The starting design is an antibody Fv set against a largely helical face of its target, a TfoX C-terminal domain-containing protein.

Target sequence: MNSKRKLPTLSKRRKTLLNSPKNSGTEKFLSELSDLPNVGKVLERNLRQAGIETPEQLKRAGAKEAFLRIRLHADPDACLHMLYGIQGAIDGVPDKLLPDDIRQQLKAFYKTL

Starting design: VH: QVQLVQSGAEVKKPGASVKVSCKASGYTFTSFPINWMRQAPGQGLEWMGWINPFSGKTTYADKFQGRVTFTLDTSISTAYMELSRLRSDDTAVYYCARSALDRRLQFDYIGIWGQGTLVTVSS VL: DVVMTQSPLSLPVTLGQPASISCRSSQSLLFFGGIQVLHWYLQKPGQSPQLLIYLASNRASGVPDRFSGSGSGTDFTLKISRVEAEDVGVYYCMQGLHFPRTFGQGTKLEIK

All structures and binding changes here are computed by a prediction model, with nothing measured in the lab. Binder residues are marked HC (heavy chain) or LC (light chain), unmarked residues belong to the target, and numbering is sequential along each chain.

LC Phe31 and LC Phe32 lie against the helix bearing Glu65 and Leu68. Further along it, LC Leu97, LC Phe99 and HC Phe107 gather around Leu72, while HC Trp50 and HC Asp108 meet His73. HC Thr30, HC Ser31 and HC Asn52 hydrogen-bond to Gln49, and salt bridges join HC Lys57 to Asp75 and HC Arg103 to Glu53. Each mutant is built on and compared with the reference, the best design so far.

## LC I35L

This CDR-L1 mutant ranks about level with the starting design and is not kept. Isoleucine and leucine both only graze Arg69, so their difference in shape probably matters little, although HC Gln106 picks up a hydrogen bond to Gln57.

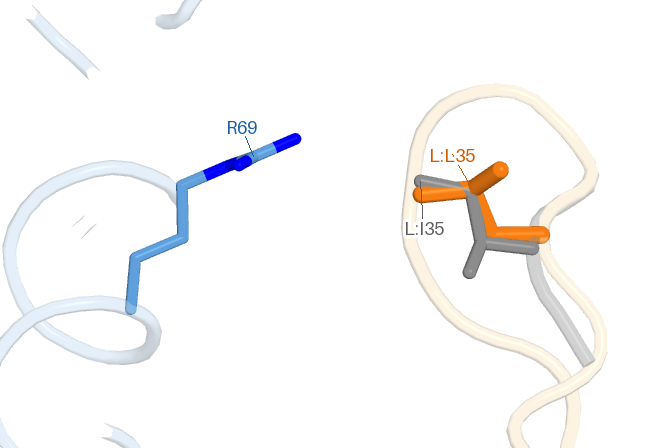
LC I35L beside Arg69, with the old side chain in gray, the new one in orange and the target in blue. Throughout, dashed lines are the polar contacts of just the one model drawn; some don't hold up in repeat predictions, and the text doesn't count them.

## HC F32I

Predicted affinity is essentially unchanged by HC F32I, and the reference stays. Either side chain at this CDR-H1 site barely reaches Gln49. Elsewhere, HC Thr59 gains contact with Pro76, while HC Thr30 loses its backbone hydrogen bond to Gln49.

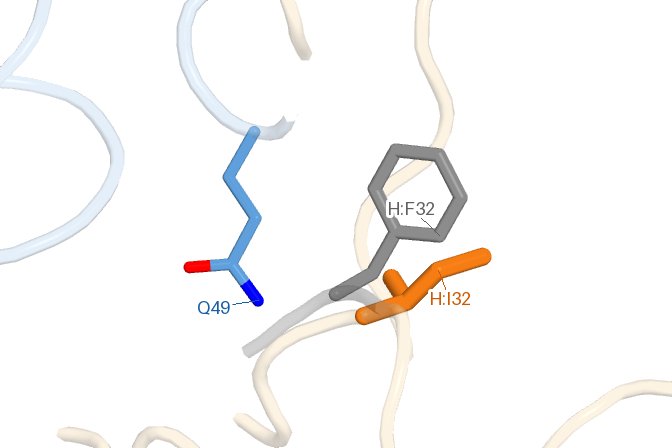
HC F32I next to Gln49.

## HC D108N

With HC D108N in CDR-H3, the mutant ranks far higher and becomes the reference. Aspartate hydrogen-bonds to His73 and rests against it. Asparagine keeps the packing but bonds to the Gln49 backbone instead. Its amide can donate a hydrogen bond, which a carboxylate cannot, and removing a charge from a packed site may also help.

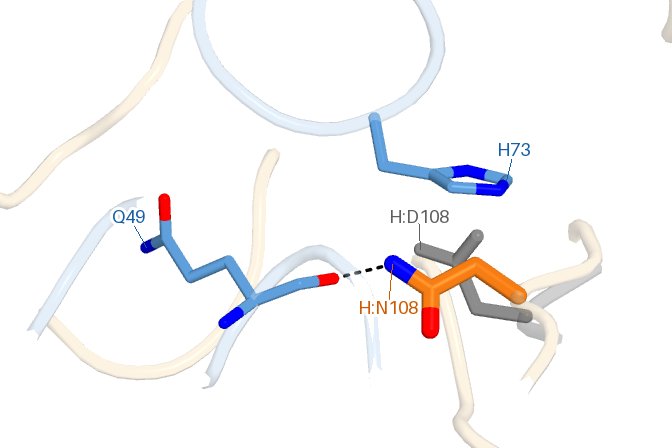
HC D108N with Gln49 and His73.

## HC Q106L

HC Q106L, also in CDR-H3, decreases predicted affinity and is dropped. Glutamine hydrogen-bonds to the Gly51 backbone and leans on Gln57. Leucine touches Gly51 and preserves the main-chain bond to Arg69, but gives up both glutamine interactions, which likely explains the decline. HC Trp50 also loses contact with Leu72.

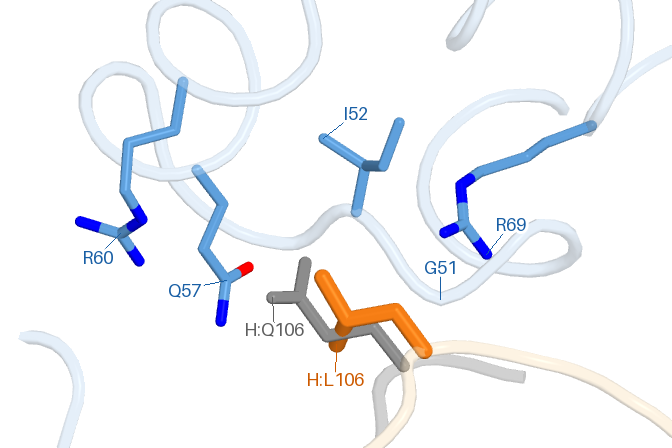
HC Q106L among Gly51, Gln57 and Arg69.

## HC Q106P

The HC Q106P mutant ranks far lower, so glutamine stays. No reliable bound arrangement is predicted, leaving the new contacts unknown. Proline lacks both a side-chain amide and a backbone NH, and it constrains the loop, so it may disrupt the bonds to Gly51 and Arg69.

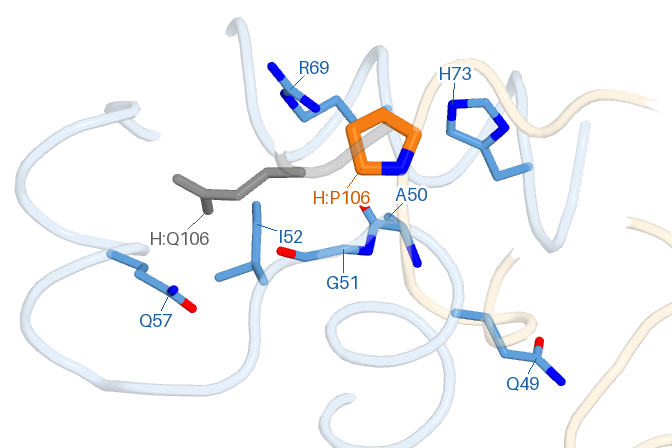
HC Q106P laid onto the reference pose, near Gly51, Gln57 and Arg69.

## HC N108V

Predicted affinity increases with HC N108V, which is carried forward. Valine gives up asparagine's hydrogen bond to Gln49 and nestles against Ala50 as well as His73, while HC Gln106 gains a hydrogen bond to Gln57. This suggests that a compact, uncharged fit matters more here than a side-chain hydrogen bond.

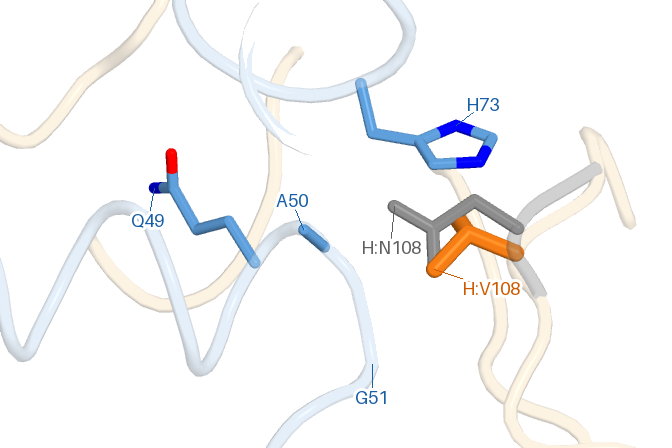
HC N108V with Gln49, Ala50 and His73.

## LC F31A

LC F31A in CDR-L1 ranks far below the reference and is discarded. The phenyl ring lies across Glu65, Leu68 and Arg69, whereas alanine holds no lasting contact. LC Phe32 now meets Arg69, and HC Val108 loses Ala50. The neighboring ring apparently cannot make up for the lost coverage of the helix.

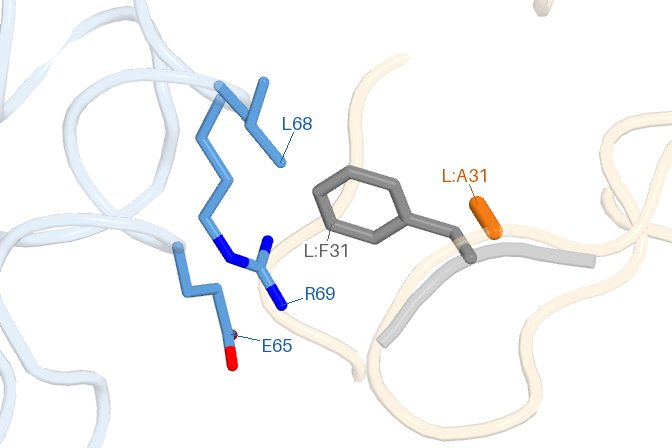
LC F31A facing Glu65, Leu68 and Arg69.

## HC V108L

A large decrease in predicted affinity follows HC V108L, so valine remains. Leucine keeps the contacts with Ala50 and His73 and adds Gln49, but HC Phe54 comes away from Lys41. The longer side chain may overfill the site and shift nearby packing.

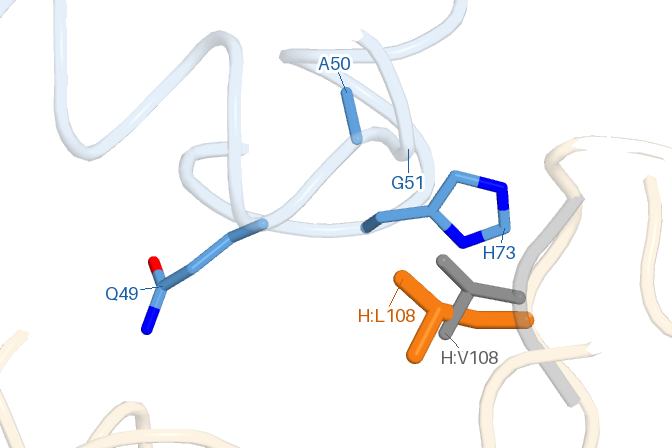
HC V108L amid Gln49, Ala50 and His73.

## HC L101F

The CDR-H3 mutant HC L101F ranks much lower and is set aside. Leucine sits against Gly51, and phenylalanine reaches both Gly51 and Glu53. These contacts do not explain the drop, though a rigid ring may fit poorly against this target loop.

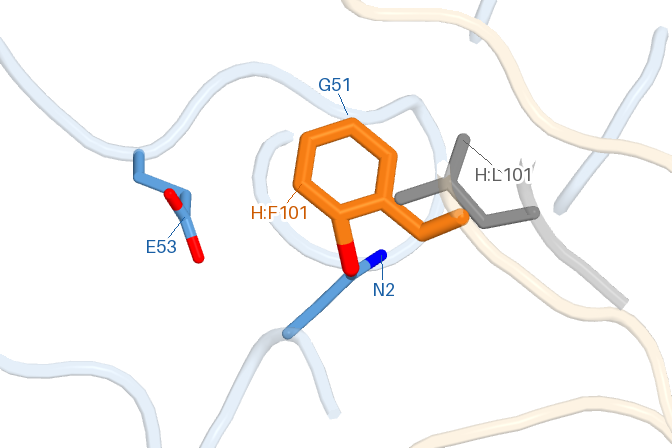
HC L101F near Gly51 and Glu53.

## LC F99L

In CDR-L3, LC F99L lowers predicted affinity and is not adopted. Phenylalanine spans Leu72 and Pro76, while leucine touches only Pro76. The larger ring seems better suited to bridging these nonpolar side chains.

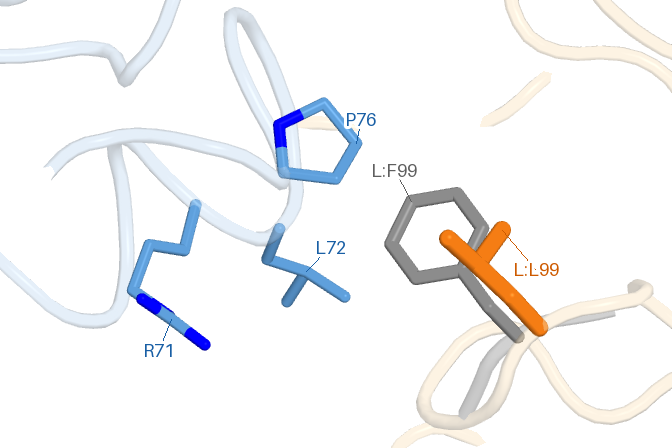
LC F99L with Leu72 and Pro76.

## HC S31D

HC S31D in CDR-H1 leaves the ranking about the same, and the reference stands. Serine by now only brushes Arg45 and Gln49, whereas aspartate forms a salt bridge with Arg45. The cost of stripping water from the charges may cancel their attraction.

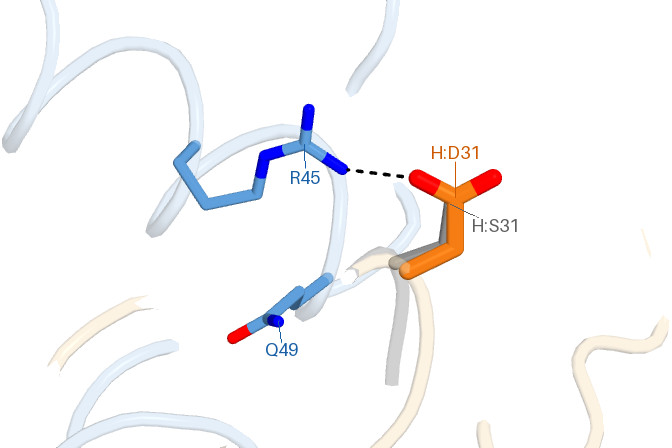
HC S31D beside Arg45 and Gln49.

## HC F32L

Predicted affinity decreases sharply with HC F32L, so phenylalanine is retained. Both residues scarcely touch Gln49, and the contacts offer no explanation. Isoleucine is tolerated in the starting design, so side-chain shape or the changed reference may matter more than loss of the ring alone.

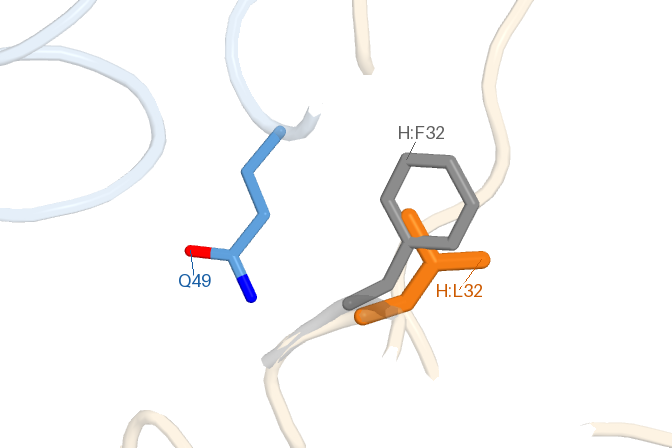
HC F32L next to Gln49.

## HC S31G

The HC S31G mutant ranks lower and is not kept. Glycine loses serine's faint contact with Arg45 and still skims Gln49. Since aspartate is tolerated here, the cost may come from the extra loop flexibility of having no side chain.

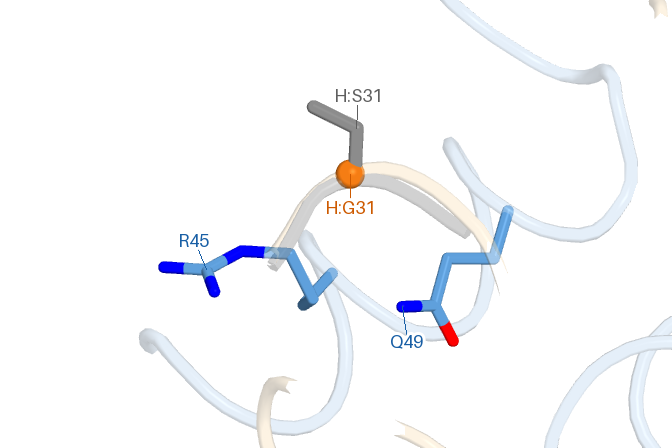
HC S31G near Arg45 and Gln49.

## LC F31V

LC F31V greatly decreases predicted affinity, leaving the reference in place. Like alanine, valine makes no stable contact where the ring covers Glu65, Leu68 and Arg69, and LC Phe32 again picks up Arg69. Nonpolar character without the ring's reach appears insufficient.

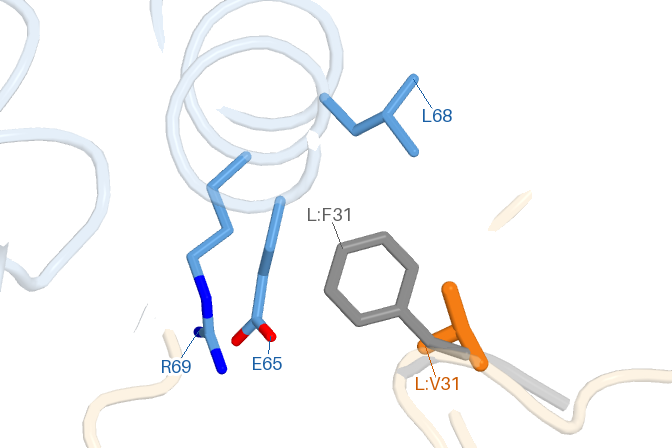
LC F31V facing Glu65, Leu68 and Arg69.

## HC S99F

With HC S99F in CDR-H3, the mutant ranks higher and becomes the reference. Serine has no consistent target contact, but phenylalanine settles against His73. The HC Val108 backbone also gains a hydrogen bond to His73, while HC Phe107 loses Leu72. The ring plausibly fills unused space beside the histidine.

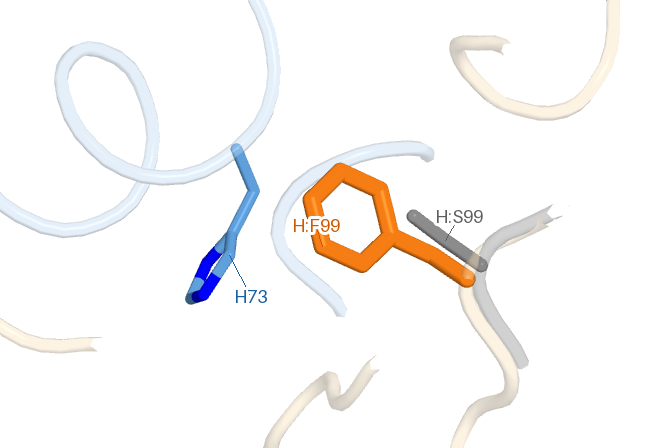
HC S99F beside His73.

## The final design

The best design overall is HC S99F + HC D108V, which ranks far higher than the start and has a confidently predicted interface.

Final design: VH: QVQLVQSGAEVKKPGASVKVSCKASGYTFTSFPINWMRQAPGQGLEWMGWINPFSGKTTYADKFQGRVTFTLDTSISTAYMELSRLRSDDTAVYYCARFALDRRLQFVYIGIWGQGTLVTVSS VL: DVVMTQSPLSLPVTLGQPASISCRSSQSLLFFGGIQVLHWYLQKPGQSPQLLIYLASNRASGVPDRFSGSGSGTDFTLKISRVEAEDVGVYYCMQGLHFPRTFGQGTKLEIK

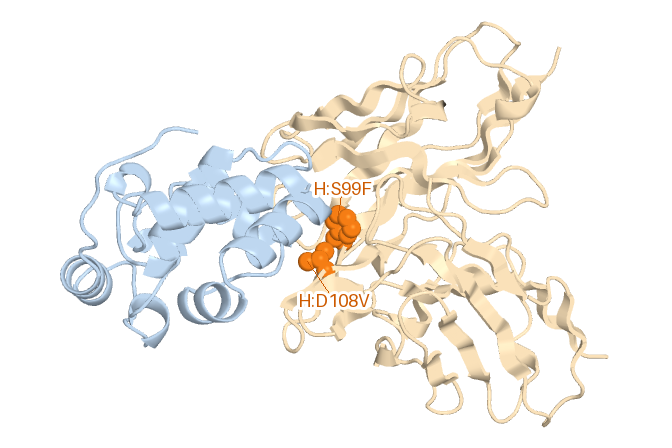
The final complex, with the target in pale blue, the binder in pale orange and the side chains changed by HC S99F + HC D108V as orange spheres.

## What the target wants

The predictions favor close nonpolar packing around His73, with a compact valine at HC 108 and a phenyl ring at HC 99. They also favor aromatic reach at LC 31, over Glu65, Leu68 and Arg69, and at LC 99, across Leu72 and Pro76. Glutamine is preferred at HC 106, beside Gln57 and Arg69. HC Trp50, HC Asn52, HC Phe54 and the salt bridges to Glu53 and Asp75 also form part of the modelled interface, though no mutant tests them.

The edits to avoid, by these predictions, are smaller side chains at LC 31 and LC 99, aspartate or leucine at HC 108, phenylalanine at HC 101, leucine or proline at HC 106, glycine at HC 31 and leucine at HC 32. An added contact, even a salt bridge, does not by itself increase predicted affinity.